Researcher: The target is the curli assembly protein CsgC from Pusillimonas, and the binder is a 76-residue minibinder.

Target sequence: MNIDADIQVWLETAQRTQPQIIVPYVKSSTETTLKYVVEAHRSAAQGNSRLRQGGTIHLTADQATALGTLALTRSAQDTCEVTLTLRSADNTERKFQLPCPGFTPET

Starting design: NEELIVIAEDYEEANKIYKKLVKKYKLQRRDLLPDADFLEIVQDFKDKEGNSIHITLDILRIGKKYLFILKKIISN

A model of the two together, with the target as the first chain:
Amino acid sequence: MNIDADIQVWLETAQRTQPQIIVPYVKSSTETTLKYVVEAHRSAAQGNSRLRQGGTIHLTADQATALGTLALTRSAQDTCEVTLTLRSADNTERKFQLPCPGFTPET
Amino acid sequence: NEELIVIAEDYEEANKIYKKLVKKYKLQRRDLLPDADFLEIVQDFKDKEGNSIHITLDILRIGKKYLFILKKIISN
């Protein structure tokens, strides 16, 4: 049982120009299996978008695991946030709210 | 208004359908992971005539198959 595992979550930018490509990563200090939900929410004057994907991931200790890519078209005034929810086998749930990384605006 | 219900038999077919829908409806996107239980996209915008467009795409994995439900709602 691994109740006290350290979990790191972060976003990496794979492409700064439009569409911005963002890759969520998770890493655990111990081998574990988690339920996940990745949600991206973008709010703009012209409209909003929300993308959610959930499933089960199996993490190898100390190895970063990518949770797919997000391809977002944004303008400078848009808000953008990624939320990762992780649930362990004992039903302990952790939420990580991460602002989207900066991007290069399209002209 | 539009509604589409499609079943894909495996991930390869599902990913093809998904990419076509993203292109056709100009959706913001993310990778459809083969092990994912679900993928949801909700998108609101206004067209050039000022109509409100609301699009939802739900993809559910059921066994080895993928169920797609897409709805497009137009309101003034």

How does it sit?

Modeller: The binder's second strand, Asp37 to Asp44, pairs backbone to backbone with the target strand running from Asn48 to Gly54. The preceding binder loop, Gln28 to Ala36, lies across the target's Leu51 and Gln53 and reaches its stretch from Leu67 to Thr73. All structures and effects here come from comparing computed interfaces, with nothing measured.

Researcher: What does D31Y+L33S do?

Modeller: Computed binding goes down sharply. The binder's Asp31 hydrogen-bonds to target Thr69 and Gln53, while Leu33 rests against target Gln53 and Leu67. Tyr31 merely leans on Thr69, and Ser33 hardly reaches Gln53. The loop loses polar anchoring and nonpolar contact together, so neither swap can be singled out. The starting design remains the baseline.

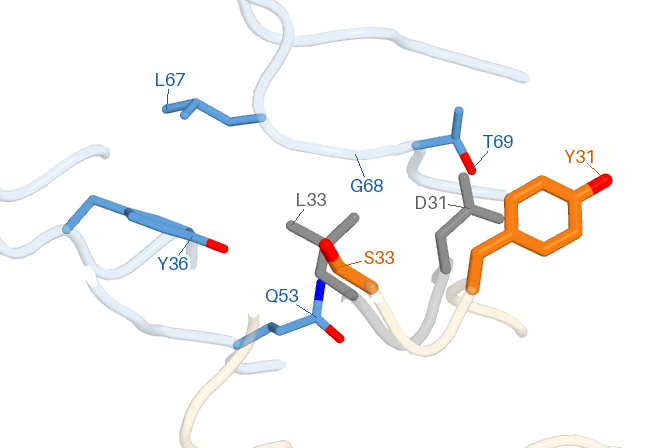
D31Y+L33S near target Gln53, Leu67 and Thr69, with old side chains gray, new ones orange and target residues blue. In every panel, a dashed line is a polar contact in that particular model; the text follows the consensus of the predictions, so the two can differ.

Researcher: And Q28N+F45P+K46Y?

Modeller: That is computed to be strongly unfavorable. The binder's Gln28 spans target Ser49, Leu51, Leu72 and Thr73, but the shorter Asn28 holds only Thr73, and neighboring Arg29 loses its backbone bond to target Ala71. At the strand's end, Tyr46 settles against target Gln46, while Pro45 only grazes it and may distort the strand, since proline has no backbone NH.

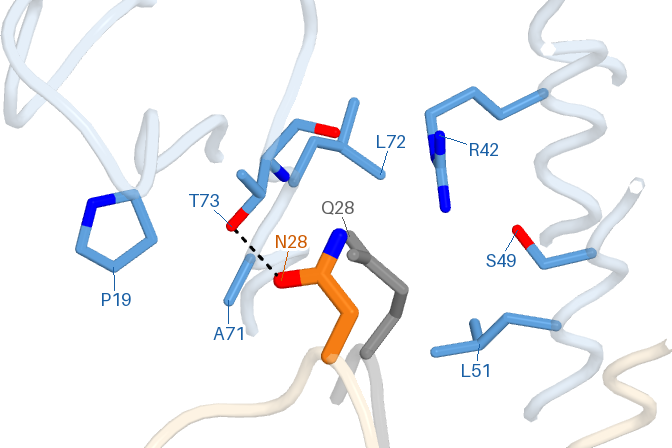
Q28N with target Ser49, Leu51, Leu72 and Thr73.

Researcher: How about F38E+D44N+K46I?

Modeller: This is expected to be a weaker binder. The binder's Phe38 covers target Val37, Arg52, Gln53 and Gly54. Glu38 gives up most of that coverage for a salt bridge to Arg52. Asn44 adds a hydrogen bond to target Asn48, and position 46 stays peripheral. The new polar contacts evidently don't rescue the combination.

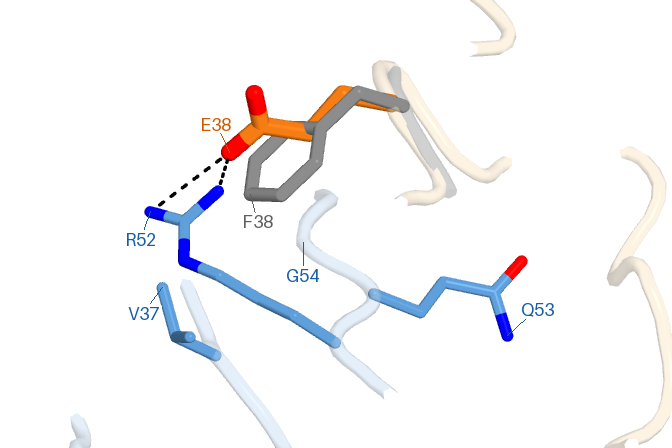
F38E with target Val37, Arg52, Gln53 and Gly54.

Researcher: What happens with D31N+L33H+F38H?

Modeller: Computed binding goes down a long way. The binder's Asn31 still hydrogen-bonds to target Thr69 and Gln53, but no longer pairs with the Thr69 backbone. His33 keeps its backbone bond to Gln53 without leucine's side-chain contacts, and His38 retains only target Gly54. Making two hydrophobic positions polar while loosening the loop plausibly costs too much.

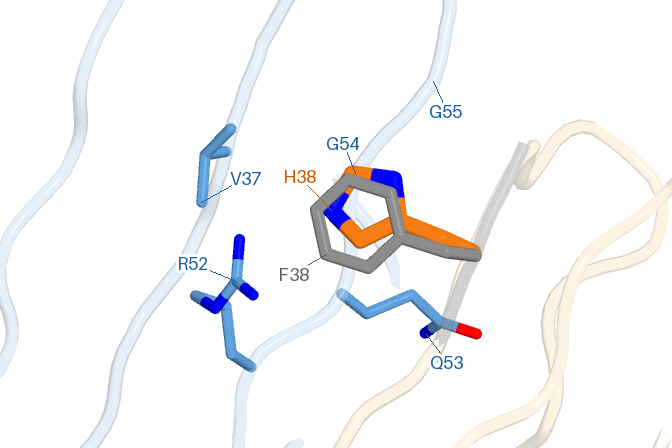
F38H beside target Val37, Arg52 and Gly54.

Researcher: What about F38W+L39I?

Modeller: It is computed to be unfavorable. The binder's Trp38 reaches the same target residues as phenylalanine, so the larger ring finds no new partner. Ile39, branched close to the backbone, loses leucine's snug contact with target Gln53. That could be the cost, though the swaps aren't separated.

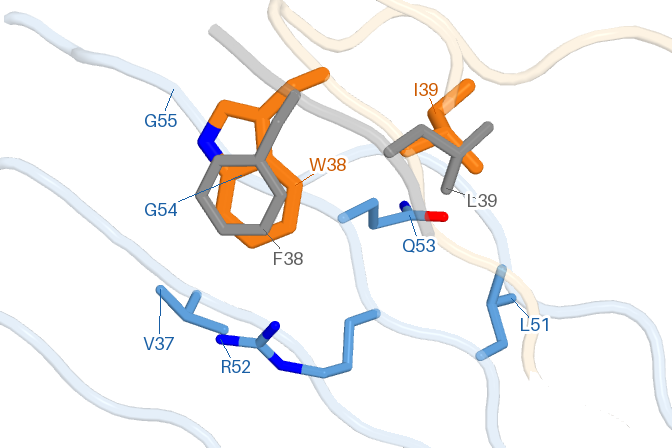
F38W+L39I with target Val37, Arg52 and Gln53.

Researcher: How does L32D+F38Y fare?

Modeller: It is expected to be a much weaker binder. The binder's Leu32 only brushes target Gln53, and Asp32 has no lasting partner. Tyr38 keeps phenylalanine's contacts except target Val37. Further off, binder Gln28 lets go of target Leu72 and Thr73, suggesting that the loop has shifted.

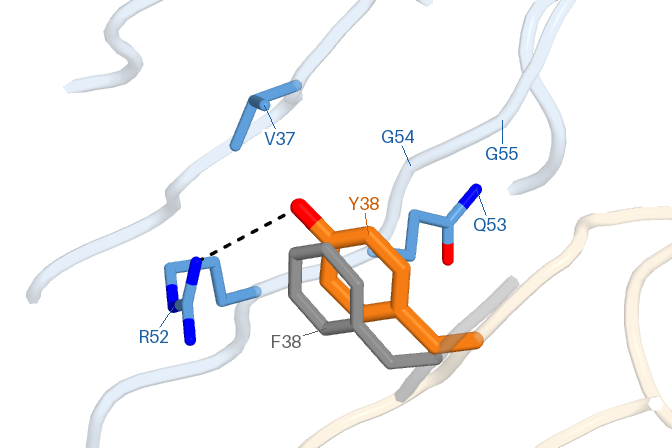
F38Y with target Val37, Arg52, Gln53 and Gly54.

Researcher: And L33I+L39Q?

Modeller: Computed binding goes down steeply. Both binder leucines lie against target Gln53. Ile33 comes away from the target altogether, Gln39 scarcely reaches it, and Arg29 loses its backbone bond to target Ala71. Isoleucine is as hydrophobic as leucine, so shape may matter at 33.

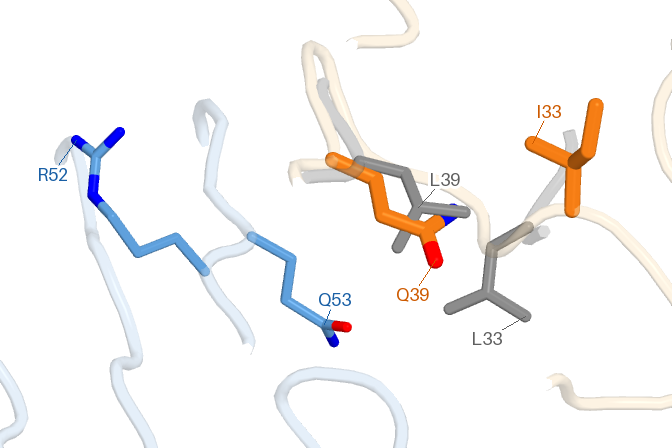
L33I+L39Q near target Arg52 and Gln53, with the old binder overlaid on the new pose.

Researcher: What does L33W do alone?

Modeller: That swap is computed to be unfavorable. The binder's Trp33 keeps the backbone bond to target Gln53 and the contact with Leu67, and reaches target Tyr36 and Gly68. But its side chain leaves Gln53, and binder Arg30 slips off target Leu51. The bulky ring seems to fit less well than leucine.

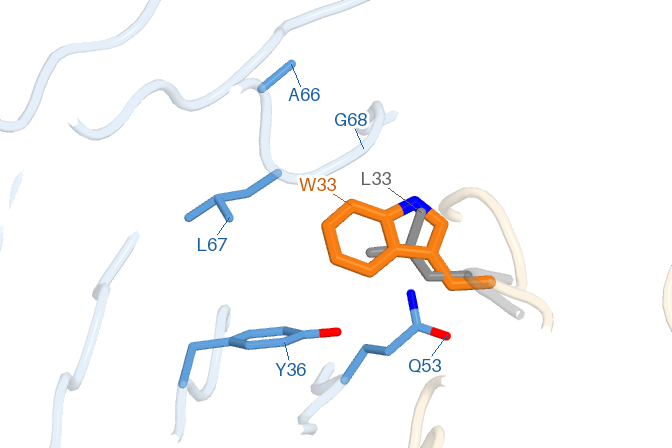
L33W among target Tyr36, Gln53, Leu67 and Gly68.

Researcher: What about Q28V+R30M+L32S?

Modeller: Computed binding goes down. The binder's Val28 touches only target Ser49, and its side chain cannot replace glutamine's hydrogen bond to Thr73. Met30 lies on target Leu51, Thr69 and Leu70 but lacks arginine's bond to the Leu67 backbone. Ser32 finds no partner, and binder Asp31 loses its backbone bonds to target Gln53 and Thr69.

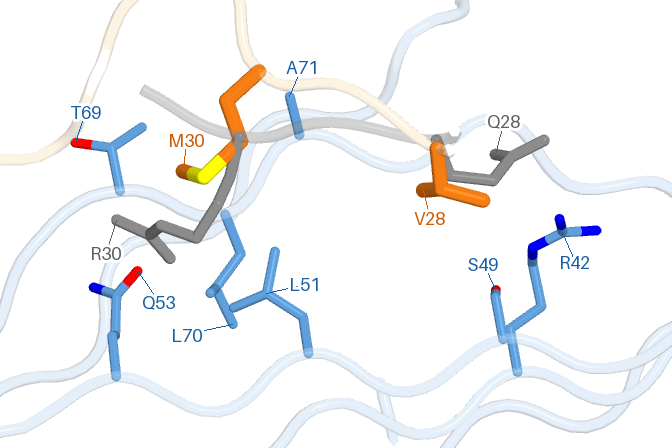
R30M and Q28V near target Ser49, Leu51 and Leu70, with the old binder overlaid on the new pose.

Researcher: And L32S by itself?

Modeller: It is expected to be a weaker binder. Losing leucine's faint touch on target Gln53 hardly explains that. However, binder Gln28 and Arg29 lose their hydrogen bonds to target Thr73 and Ala71, while other contacts rearrange. I infer that Leu32 helps set the loop's shape.

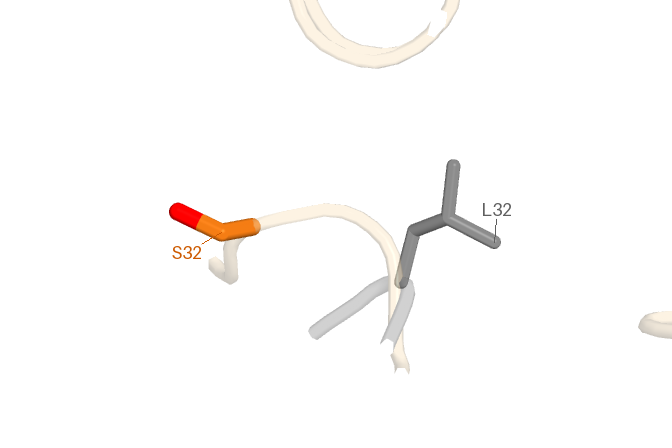
L32S, with the old binder overlaid on the new pose and no target residue near enough to draw.

Researcher: How does A36Y come out?

Modeller: Computed binding goes down heavily. The binder's Ala36 tucks against target Gln53. Tyrosine keeps that contact, adds the target's own Tyr36, and hydrogen-bonds to the target backbone at Leu67 and Gly68. Yet binder Gln28, Arg30 and Asp31 all lose contacts, so the ring probably makes room by displacing the loop.

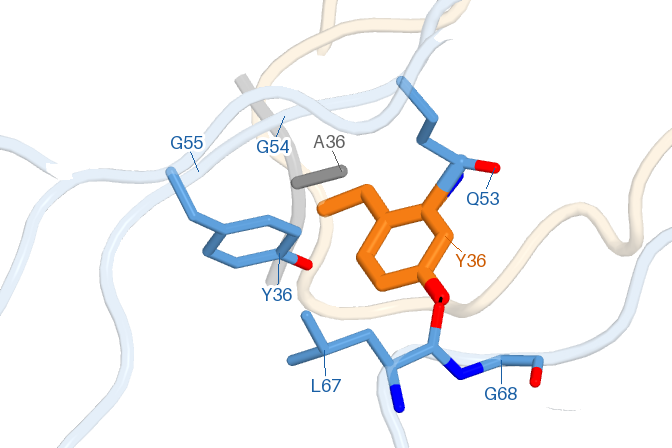
A36Y with target Tyr36, Gln53, Leu67 and Gly68.

Researcher: What about F38Y+V42F?

Modeller: Computed binding is about unchanged, and the baseline stays. The binder's Tyr38 again misses target Val37, while Phe42 keeps valine's backbone pairing with target Arg50 and adds side-chain contact there. The effects may cancel, or both may be small. This hints that L32D was the main trouble in the earlier Tyr38 design.

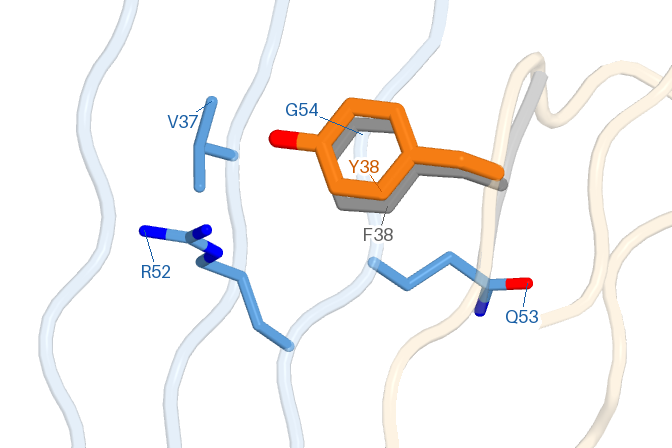
F38Y beside target Val37, Arg52 and Gln53.

Researcher: And Q28H+A36G?

Modeller: The pair is computed to be very unfavorable. The binder's His28 hydrogen-bonds to target Arg42 but abandons glutamine's site around Leu72 and Thr73. Gly36 has no methyl group to rest on target Gln53, and binder Arg29 detaches from target Ala71. Both ends of the loop appear to loosen.

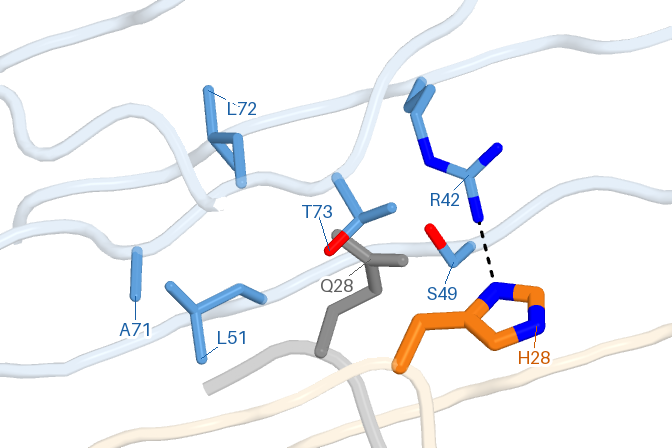
Q28H with target Arg42, Ser49, Leu72 and Thr73.

Researcher: What does R30P+D35N do?

Modeller: Computed binding goes up, and this becomes the baseline. The binder's Arg30 had touched target Val38, Leu51, Gln53, Leu67 and Leu70; Pro30 keeps only Leu51, but may stiffen the loop. Where Asp35 had no lasting contact, Asn35 hydrogen-bonds to target Tyr36 and pairs with the Thr56 backbone. Binder Leu33 now meets that tyrosine too. Either swap, or both, could be responsible.

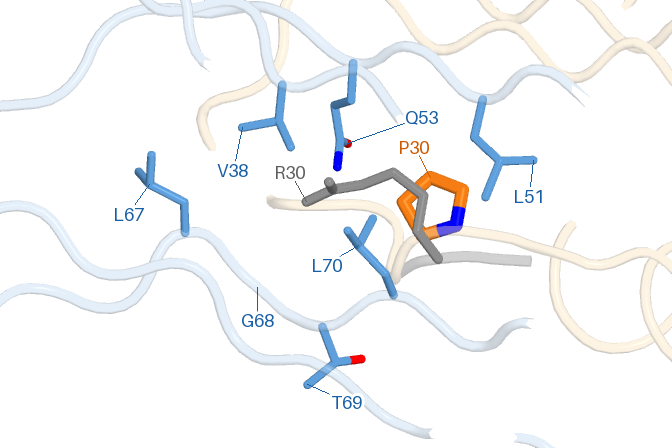
R30P with target Val38, Leu51, Gln53 and Leu70.

Researcher: What about Q28D on that baseline?

Modeller: It is expected to be a stronger binder, so it is carried forward. In this baseline, the binder's Gln28 hydrogen-bonds to target Arg42 and Ser49. Asp28 turns the Arg42 contact into a salt bridge, keeps its hold on Ser49, Leu72 and Thr73, and adds Leu51. As the only swap, it earns the credit, probably through a negative charge well placed against the arginine.

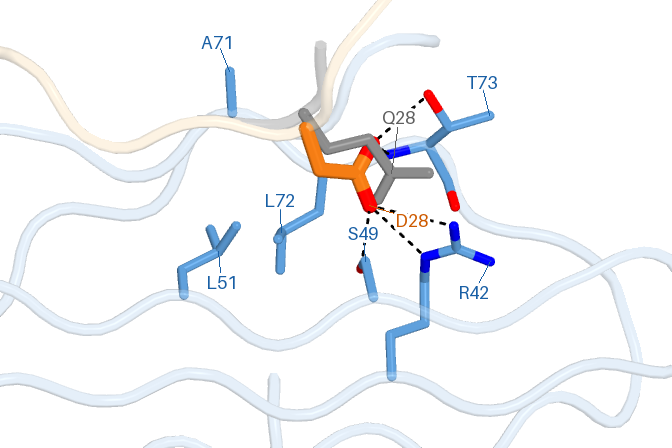
Q28D with target Arg42, Ser49, Leu51 and Thr73.

Researcher: And R29H+D31S+F68I?

Modeller: That is computed to be favorable, and all three join the baseline. The binder's His29 holds target Ala71 just as arginine did. Ser31 preserves aspartate's bonds to target Gln53 and Thr69 and adds one to the Thr69 backbone, which a small hydroxyl may reach easily. Binder Leu33 regains target Leu67. Position 68, on the binder's fourth strand, stays clear of the target, and the individual contributions are unresolved.

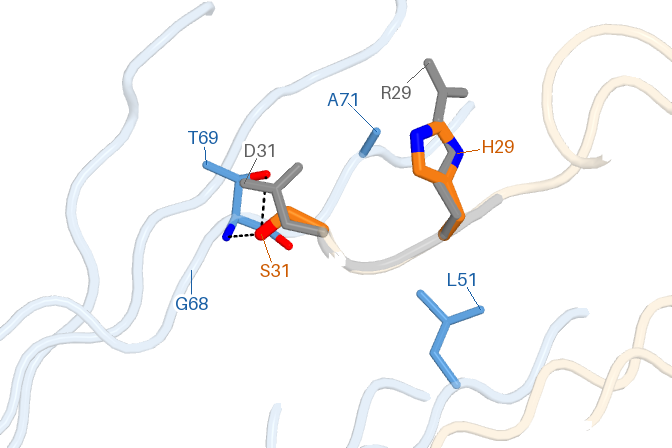
D31S and R29H with target Thr69 and Ala71.

Researcher: How about F38E+L39T?

Modeller: Computed binding holds roughly level, so the baseline stands. The binder's Glu38 again trades the ring's coverage for a salt bridge to target Arg52, while Thr39 hydrogen-bonds to target Gln53, where leucine simply rested. Polar contacts can apparently stand in for nonpolar ones here, so glutamate alone may not explain the earlier Glu38 design's decline.

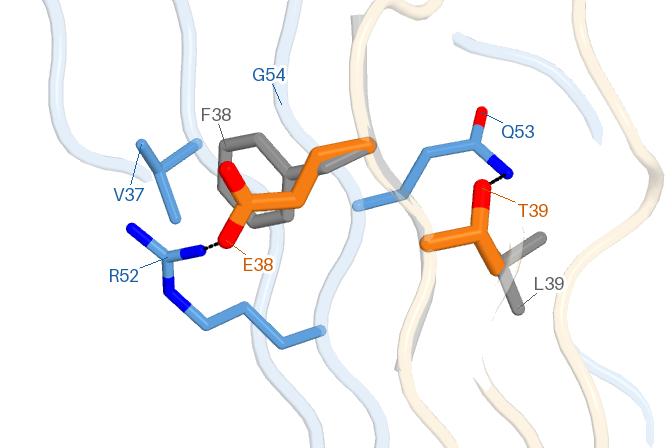
F38E+L39T with target Val37, Arg52 and Gln53.

Researcher: What happens with L32Q+A36Q+Q43N?

Modeller: This is expected to be a far weaker binder. The binder's Gln36 gains hydrogen bonds to target Tyr36, Gln53 and Leu67, but Gln32 touches nothing steadily and the shorter Asn43 draws back from target Ser49. Binder Asp28 loses target Leu51, Leu72 and its bond to the Thr73 backbone. As with A36Y, local gains accompany losses along the loop.

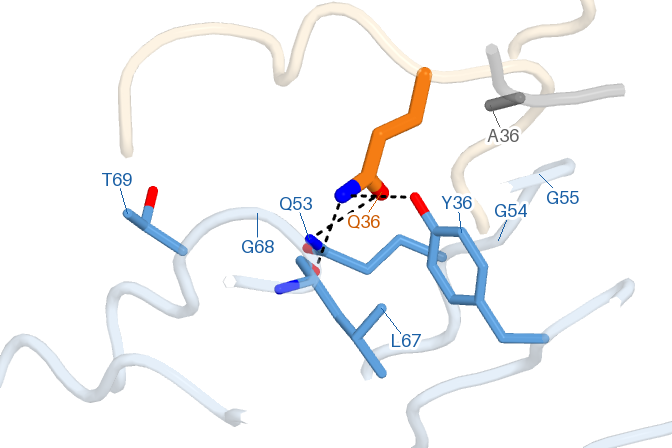
A36Q with target Tyr36, Gln53 and Leu67.

Researcher: Which design is best overall?

Modeller: The one carrying Q28D+R29H+R30P+D31S+D35N+F68I, expected to be a much stronger binder than the start, with a confidently predicted interface.

Final design: NEELIVIAEDYEEANKIYKKLVKKYKLDHPSLLPNADFLEIVQDFKDKEGNSIHITLDILRIGKKYLIILKKIISN

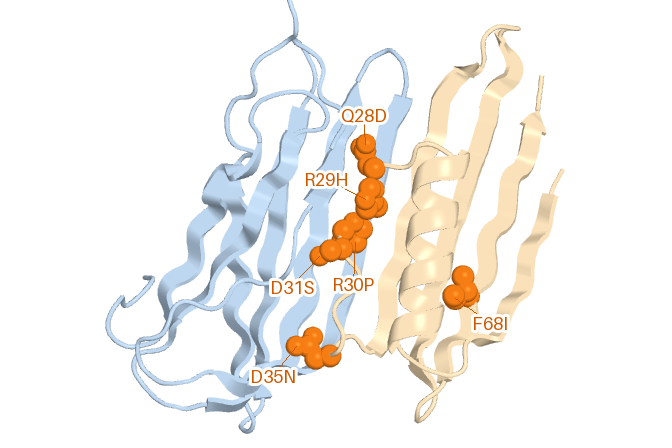
The final complex, with the target pale blue, the binder pale orange and side chains that differ from the start as orange spheres.

Researcher: So what does this target want from a binder?

Modeller: The predictions favor a strand paired with the target's backbone from Asn48 to Gly54, plus a well-seated loop. On the binder's strand, Glu40 meets target Arg52 and Ile41 covers Leu51. Phe38 and Leu39 serve well, though glutamate and threonine together do about as well.

In the binder's loop, the clearest preference is aspartate at 28, facing target Arg42. The favored combination also has a backbone bond from 29 to target Ala71, proline at 30 over Leu51, a small hydrogen-bonding side chain at 31 against Thr69, and asparagine at 35 reaching Tyr36 and Thr56.

The predictions favor keeping the binder's Leu32, Leu33 and Ala36, since every design that changes them fares worse. Avoid polar residues at 32, bulk at 33 or 36, and new contacts that come at the price of the loop's hold on the target from Thr69 to Thr73.